The target is an SRPBCC domain-containing protein from Echinicola, possibly a single domain of it.

Target sequence: MTSIEHLNPIKASKETVYQALISQEGLGKVWTPKLSVRPEVGAINEFDFDEGYITKMKVLELKDNERVFWECVDSDEEWIGTKISFELIEKDGITDVVLKHYDWRELTDFYRFCNYHWAMFLKRLKEYCEGK

Starting minibinder sequence: RKRRKKLKLSEEQKERLYYQMAMGWPNKSEGHRKIFERAIEILEEDPDVDSADELMEKVGIDDYEDEELAKNYDDFVDFMYQFSLFLLRKLFR

Predicted starting complex, target first:
Amino acid sequence: MTSIEHLNPIKASKETVYQALISQEGLGKVWTPKLSVRPEVGAINEFDFDEGYITKMKVLELKDNERVFWECVDSDEEWIGTKISFELIEKDGITDVVLKHYDWRELTDFYRFCNYHWAMFLKRLKEYCEGK
Amino acid sequence: RKRRKKLKLSEEQKERLYYQMAMGWPNKSEGHRKIFERAIEILEEDPDVDSADELMEKVGIDDYEDEELAKNYDDFVDFMYQFSLFLLRKLFR
């Protein structure tokens, strides 16, 4: 039950943050510009990190403006079978984003690096949603 | 200070390392790619390099001119430092 967990505040509505996490435009600016994303449960979202390095995420749950939940079905072998969730909690114009990346089979050096990787992802998400 | 075993990475091993790096920083420019490739070269060629600070110094990120690199330079330097820690741990065992 090994997970990476982050909580980051974003000065934007949960609607703005949710749209960033389910759309071509948002994920294209935040993660990779080469992607194929459909905002529906059961869709396989594809993220191309250059020259065939493609990560595939099955959308397991979308709860409007509150939750995005993916399972990794293809990627680096350490990611396959892991799950990624974003929970959005808004209060007074600030949305807390709780990111979890869990069901890692082992605490590896790549797992430790991905902890940093997700921090950078959340920084880019914040900048995108806040308009800077 | 421990000396790394001199390693020759297979093309498959290098491809996986490229993928692991690119998942956190999509390698979109020539400058980003050259910096990653140079880091791998140094680690293959010089088993005495055993710290991220030394690796980053030898890579010479400041010497690269690239418009995309300049846009997020400080963030990329921090990212490459952390990725270098991963590389060194993987190679030391």

All structures and binding effects described here are computed, not measured.

## Round 1: R16H+D75N

Binder R16, in helix 1, forms salt bridges with target D76 and E78, while binder D75, in helix 5, lies against target M120 and pairs with K123. For binding to the target, R16H+D75N is predicted to be strongly detrimental. H16 hydrogen bonds to target D76 and N75 to target K123, so neutral hydrogen bonds replace the charge pairs, a likely cost at either site. The starting design remains the working design.

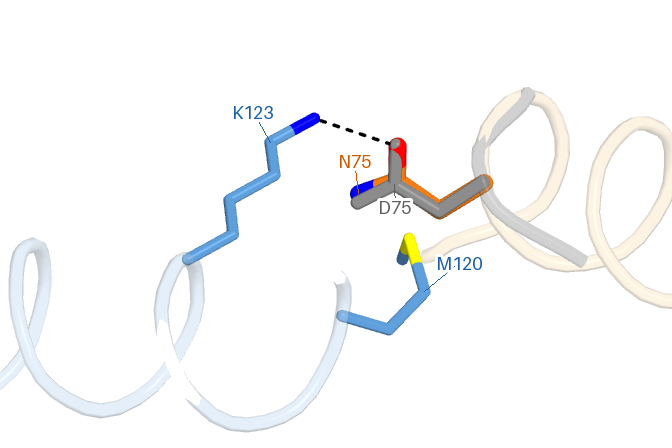
D75N beside target M120 and K123, with the old side chain gray, the new one orange and target residues blue. These views use one predicted model apiece and draw its polar contacts as dashes; the text follows the consensus of the predictions, so the two can differ.

## Round 2: Y19H+G24T

In helix 1, binder Y19 rests against target Y53 and S75 and hydrogen bonds to I54, T55 and S75. Binder G24 only grazes target H117 and R124. Predicted binding improves after Y19H+G24T. H19 still lies against Y53 and S75, without the tyrosine's hydrogen bonds, and T24 meets target F110, F113 and H117. Threonine plausibly fills space that glycine leaves empty, though the two effects cannot be separated. Both substitutions enter the working design.

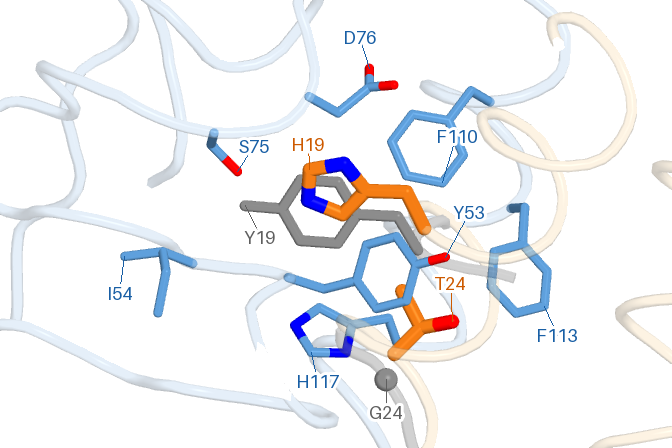
Y19H+G24T with target Y53, S75, F110, F113 and H117.

## Round 3: R33L+F83V

Binder R33, in helix 2, pairs with target D50, and binder F83, in helix 5, contacts target F113. Computed binding strength for R33L+F83V is lower than for the working design. L33 has no lasting target contact, while V83 still reaches F113. The missing salt bridge, the smaller nonpolar surface at position 83, or both could be responsible. The pair is dropped.

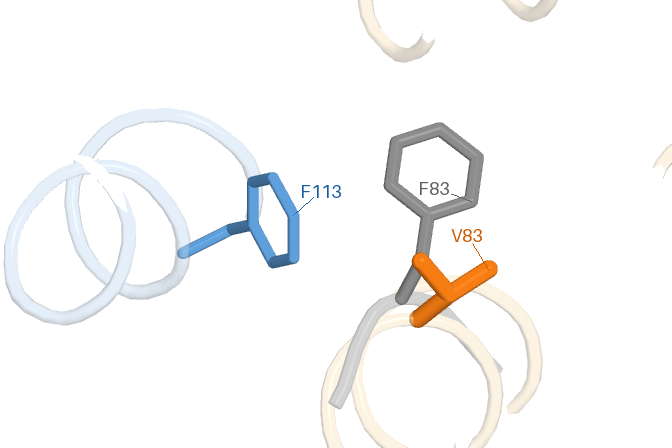
F83V beside target F113.

## Round 4: E65I

Binder E65 sits in a loop and makes no persistent contact with the target. Once E65I is made, the modelled interaction is strengthened. I65 also stays clear of the target, and binder A22 loses its contact with target Y53, so the contacts do not explain the gain. E65I joins the working design.

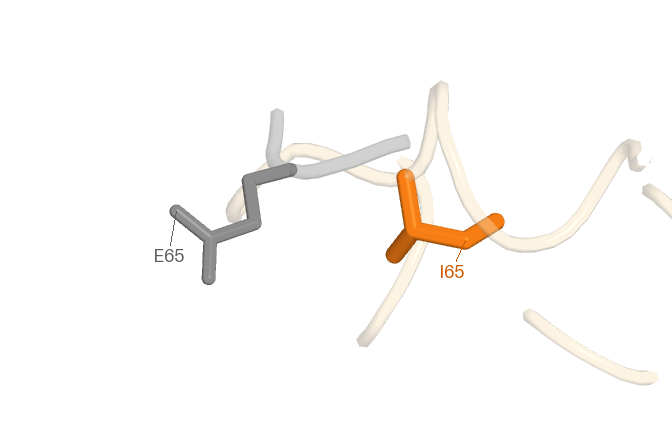
E65I, with the old binder laid onto the new pose and no target residue near enough to draw.

## Round 5: Q20M+F86L

Binder Q20, in helix 1, hydrogen bonds to target D76 and leans on F110. Binder F86, in helix 5, lies against target D109, F110 and F113. With Q20M+F86L installed, the design is expected to be an inferior binder. M20 keeps F110 but loses D76, and L86 retains the phenylalanine's partners. Methionine cannot replace the amide's hydrogen bond, and leucine may cover the aromatic patch less fully. Neither is kept.

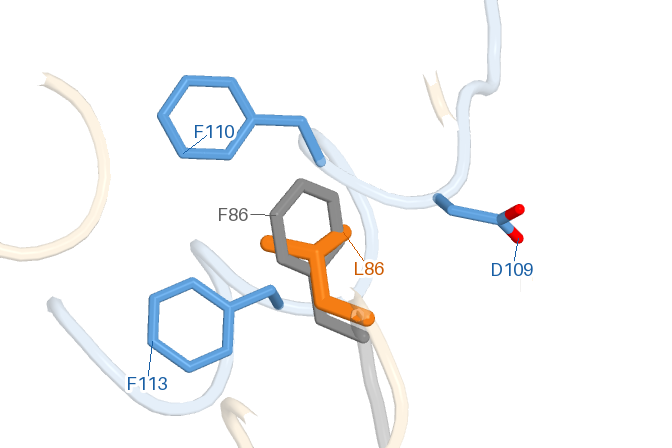
F86L with target D109, F110 and F113.

## Round 6: Y18W

Binder Y18, in helix 1, rests against target Y53. For binding to the target, Y18W is predicted to be neutral. W18 keeps Y53 and both touches and hydrogen bonds to target D50, which also regains its salt bridge with binder R33. The added contacts bring no clear benefit, suggesting that either aromatic ring serves here. The working design retains Y18.

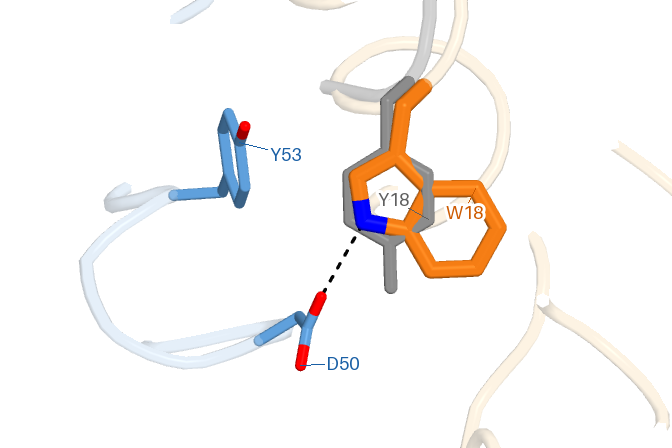
Y18W with target D50 and Y53.

## Round 7: E15K

The side chain of binder E15, in helix 1, hydrogen bonds to target Y53. Modelled binding remains comparable after E15K. K15 bonds to Y53 through its backbone instead. Tolerance of a charge reversal suggests that this side chain contributes little, and E15 stays.

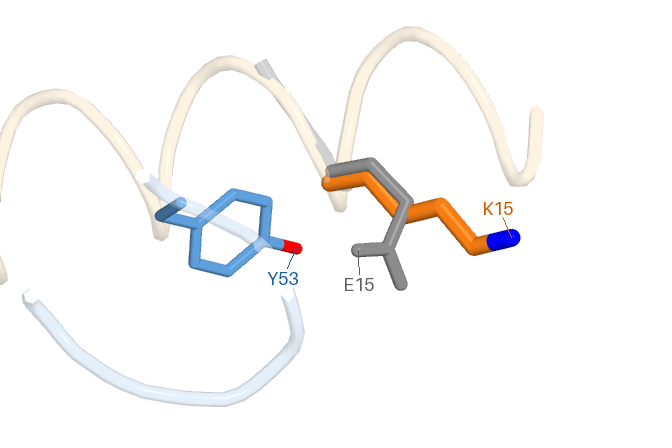
E15K beside target Y53.

## Round 8: R16L+R89A

Binder R16 pairs with target D76 and E78, whereas binder R89, in helix 5, only brushes target D109. Predicted binding strength for R16L+R89A falls below that of the working design. L16 scarcely reaches D76, and A89 remains marginal to D109. Salt bridges appear from binder R33 to target D50 and from binder R93 to target D109, but binder M23 loses its backbone hydrogen bond to target W31. Removing the positive charge beside an acidic patch is a plausible cause, and the pair is discarded.

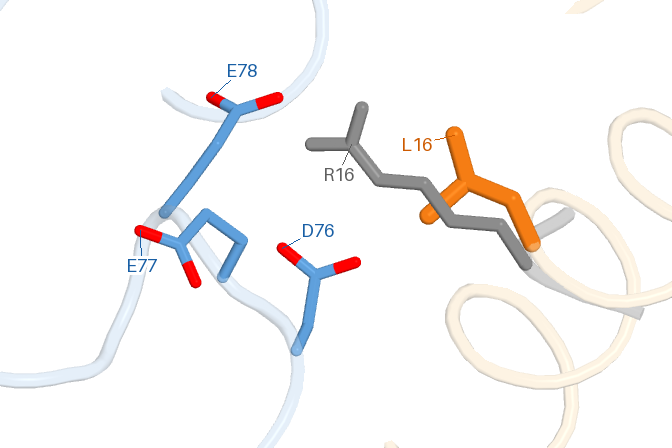
R16L with target D76, E77 and E78.

## Round 9: R16K+P26W

Binder R16 again starts paired with target D76 and E78, and binder P26, in the loop after helix 1, lies against target R124. Once R16K+P26W is made, the predicted interaction is severely undermined. The variant has no reliable bound pose, so its contacts cannot be assigned. Lysine keeps the charge but lacks arginine's broad hydrogen-bonding head, and tryptophan trades a rigid loop residue for a bulky one. Either might matter, and neither is retained.

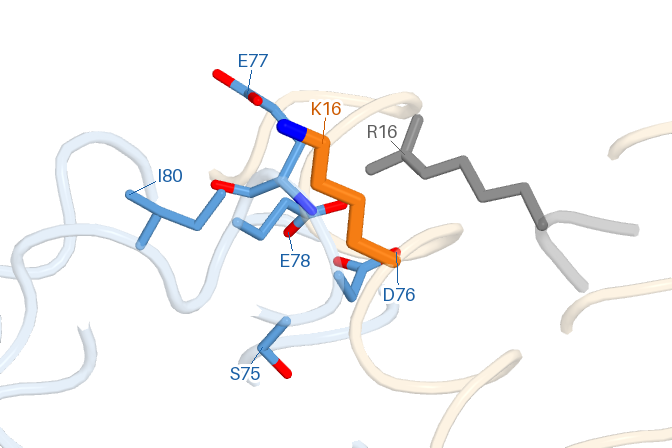
R16K laid onto the earlier design's pose, with target D76, E77 and E78.

## Round 10: H19I+F86N

Binder H19 contacts target Y53 and S75, and binder F86 covers target D109, F110 and F113. With H19I+F86N installed, the design is predicted to be a far inferior binder. The model cannot place it on the target with confidence. Each substitution removes a ring that lies against a target aromatic, and polar asparagine seems poorly matched to phenylalanines. The working design is unchanged.

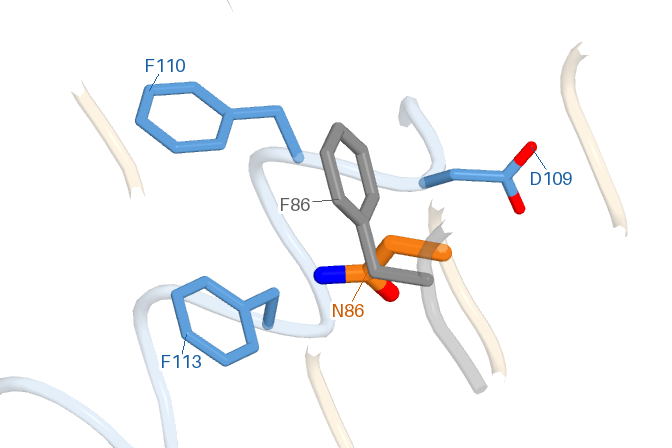
F86N laid onto the earlier design's pose, with target D109, F110 and F113.

## Round 11: T24H+Q82M

Binder T24 touches target F113 and H117, while binder Q82, in helix 5, touches target F113 and Y116. For binding to the target, T24H+Q82M is computed to be highly detrimental. H24 adds target F110 and a hydrogen bond to H117, and M82 keeps the glutamine's partners, so lost contacts do not explain the result. Histidine may be too large for a space that accommodates threonine, although Q82M could also contribute. Both are set aside.

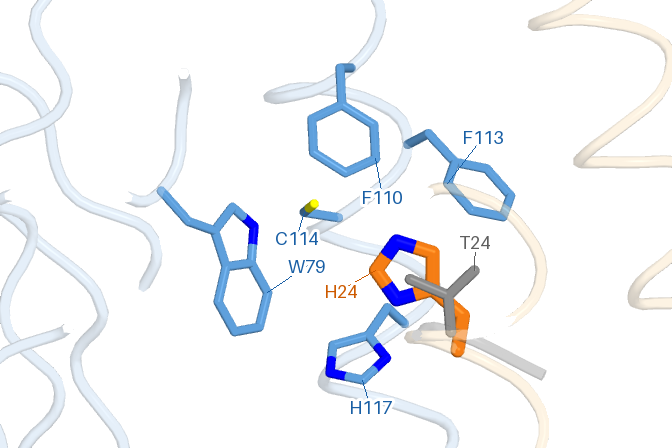
T24H with target W79, F110, F113 and H117.

## Round 12: D75E+F79Y

Binder D75 contacts target M120 and pairs with K123. Binder F79, also in helix 5, lies against target F113 and Y116, with a backbone hydrogen bond to Y116. Predicted binding deteriorates after D75E+F79Y. The longer E75 keeps M120 but pairs with target R124 instead of K123, and Y79 keeps its aromatic neighbours but loses the hydrogen bond. Acid length and ring fit may both matter here. The pair is not adopted.

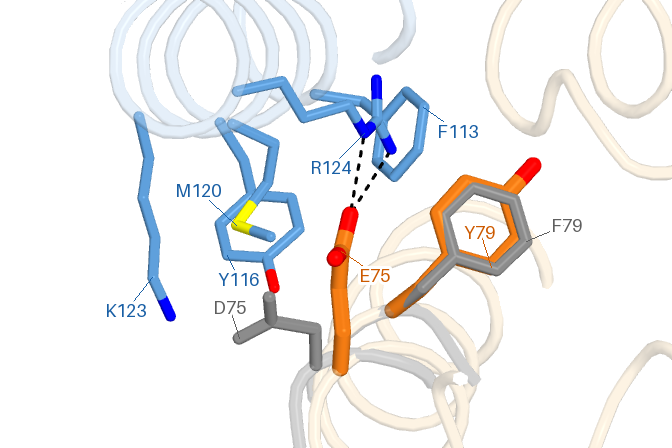
D75E+F79Y with target F113, Y116, M120, K123 and R124.

## Round 13: M23Q+F79L

Binder M23, in helix 1, sits among target F49, D76, W79 and F110, with its backbone hydrogen bonded to W31. Binder F79 rests on target F113 and Y116. Computed binding strength for M23Q+F79L is far lower than for the working design. Q23 gains a backbone hydrogen bond to target H117 but loses D76 and F110, while L79 preserves the existing contacts. A polar amide probably suits this largely aromatic pocket poorly, though leucine's smaller surface may share the cost. Neither is carried forward.

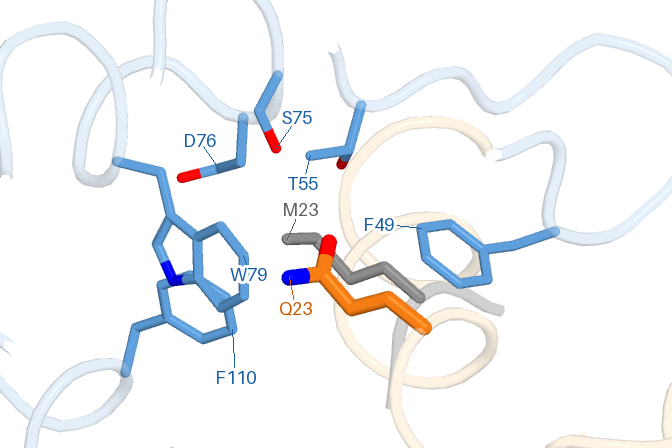
M23Q with target F49, D76, W79 and F110.

## Round 14: M23P

Binder M23, in the pocket formed by target F49, D76, W79 and F110, is now changed alone. Once M23P is made, the modelled interaction is greatly weakened. P23 retains only F49 and the backbone hydrogen bond to target W31. Proline is probably too short to fill the pocket and may also distort helix 1. M23 stays.

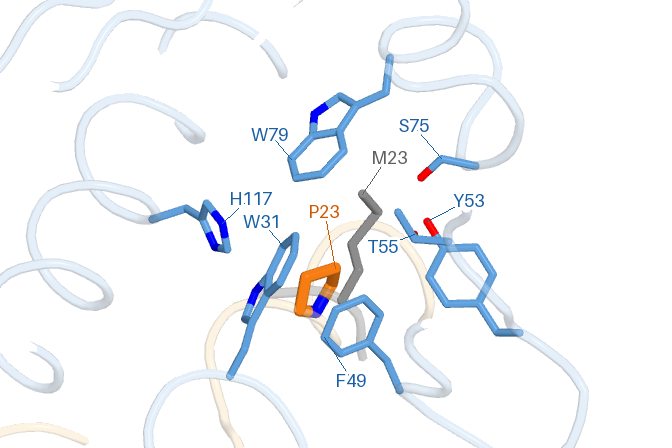
M23P with target W31, F49 and W79.

## Round 15: H32F+A70E

Binder H32, in helix 2, and A70, in helix 4, have no stable contact with the target. With H32F+A70E installed, the design is expected to be a superior binder. Neither new residue engages the target steadily, but neighbouring binder R33 recovers its salt bridge with target D50. That bridge also appears in variants with no predicted gain, so it is an incomplete explanation, and an effect on the binder's own fold is possible. Both substitutions enter the working design.

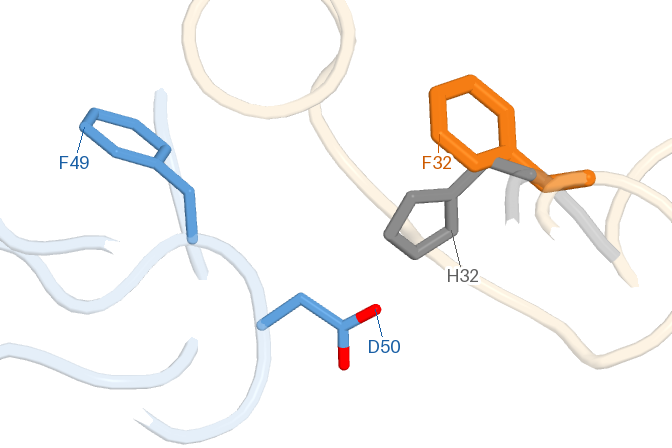
H32F near target F49 and D50.

## Round 16: Y18K+D78T

In the current working design, binder Y18 lies against target D50 and Y53 and hydrogen bonds to D50. Binder D78, in helix 5, just skims target Y116. For binding to the target, Y18K+D78T is predicted to be very detrimental. T78 settles against Y116, but K18 keeps only Y53, forming no salt bridge with D50. Binder H19 loses its hydrogen bond to the target I54 backbone, A22 loses contact with target F49, and K28 loses its hydrogen bond to that residue's backbone. A ring at position 18 may help seat this region, although D78T is not tested separately. The pair is dropped.

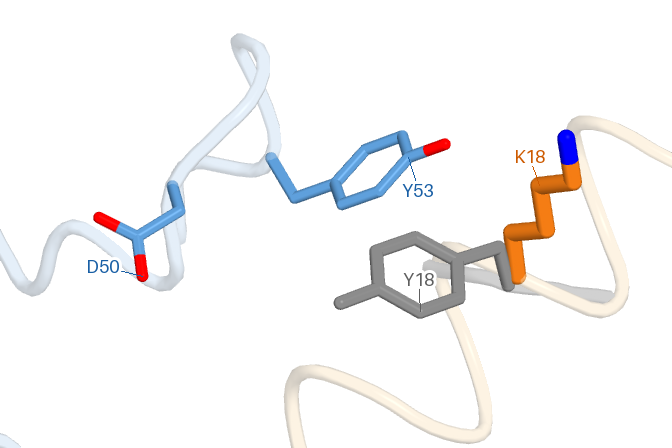
Y18K with target D50 and Y53.

## Round 17: M23R

Binder M23 now contacts target F49, W79 and F110 and keeps its backbone hydrogen bond to W31. Predicted binding deteriorates sharply after M23R. R23 preserves these contacts, reaches target H117 and hydrogen bonds to S75. However, binder H19, K28 and R33 lose interactions with target I54, F49 and D50, respectively. The cost of burying a charge among aromatic rings probably outweighs the added contacts, and M23 is retained.

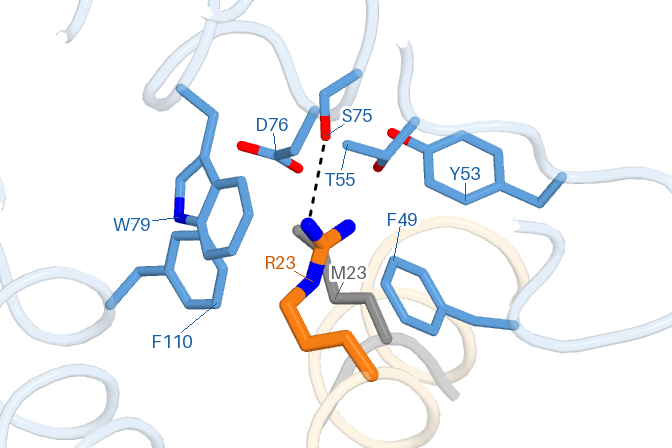
M23R with target F49, S75, W79 and F110.

## Round 18: D75W+R93H

Binder D75 touches target M120 and pairs with K123, while C-terminal binder R93 has no lasting target contact. Modelled binding strength for D75W+R93H is lower than for the working design. W75 lies against target K123 and R124, binder F79 picks up M120, and H93 remains unengaged. As with the other replacements of D75, the K123 salt bridge disappears, which is the likeliest cause. Neither substitution is kept.

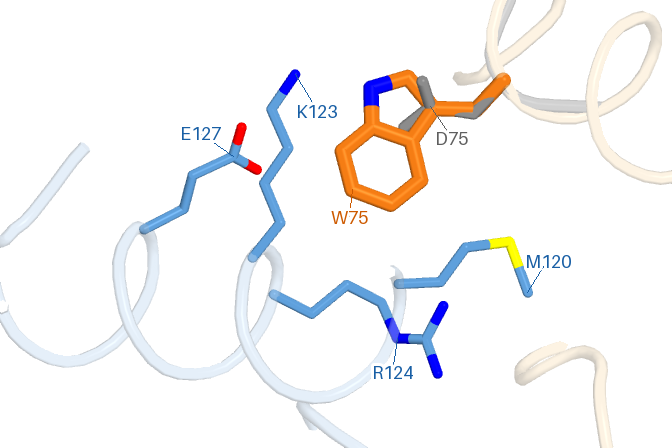
D75W with target M120, K123 and R124.

## Round 19: F79W+R93L

Binder F79 lies against target F113 and Y116, and binder R93 makes no steady contact. Once F79W+R93L is made, the predicted interaction is substantially undermined. W79 of the binder keeps the same partners and L93 stays unengaged, but distant binder H19 loses its hydrogen bond to the target I54 backbone. The larger ring may shift how the binder sits, though local contacts do not explain the loss and R93L may contribute. The pair is discarded.

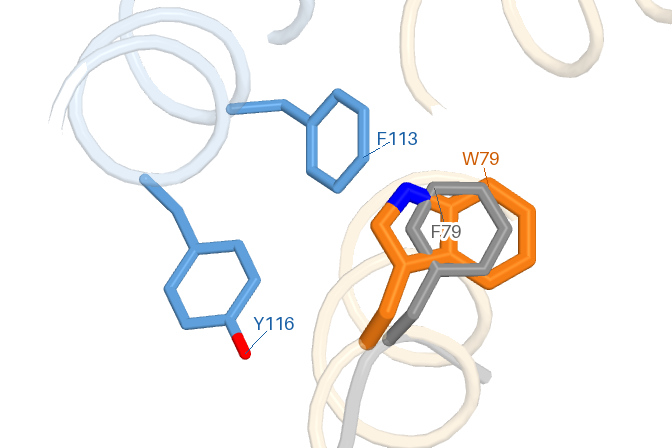
F79W with target F113 and Y116.

## Final design and interface preferences

The best design is the working design from round 15, which carries Y19H+G24T+H32F+E65I+A70E. It has a confidently modelled interface and is predicted to bind far better than the starting design.

Final sequence: RKRRKKLKLSEEQKERLYHQMAMTWPNKSEGFRKIFERAIEILEEDPDVDSADELMEKVGIDDYIDEELEKNYDDFVDFMYQFSLFLLRKLFR

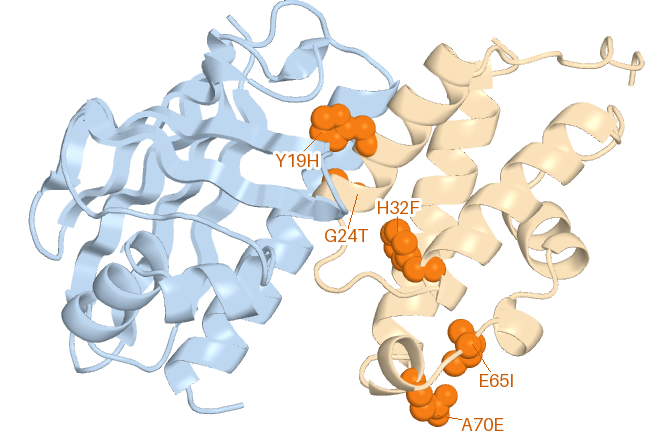
The final complex, with the target pale blue, the binder pale orange and side chains that differ from the start as orange spheres.

The predictions favor an interface carried by binder helices 1 and 5. The clearest requirement is at binder position 23, where a long, flexible, nonpolar methionine fits among target F49, W79 and F110. Proline and arginine each fare much worse there on their own.

Most other preferences rest on paired substitutions and are less certain. In helix 1, the predictions favor rings at positions 18 and 19 against target Y53, a compact threonine at 24 against F113 and H117, and glutamine at 20 to hydrogen bond to D76. In helix 5, they favor phenylalanines at 79, 83 and 86 over the surface formed by target F110, F113 and Y116. Around this core, they favor binder R16 against target D76 and E78, binder D75 against target K123 and, more tentatively, binder R33 against target D50. Position 15 tolerates either charge, and I65 and the F32 and E70 pair help without steady target contact.

The changes to avoid, on these predictions, are placing polar or charged groups in the methionine pocket, resizing the helix 5 phenylalanines and breaking the salt bridges of binder R16 and D75. Added contacts alone do not signal better predicted binding.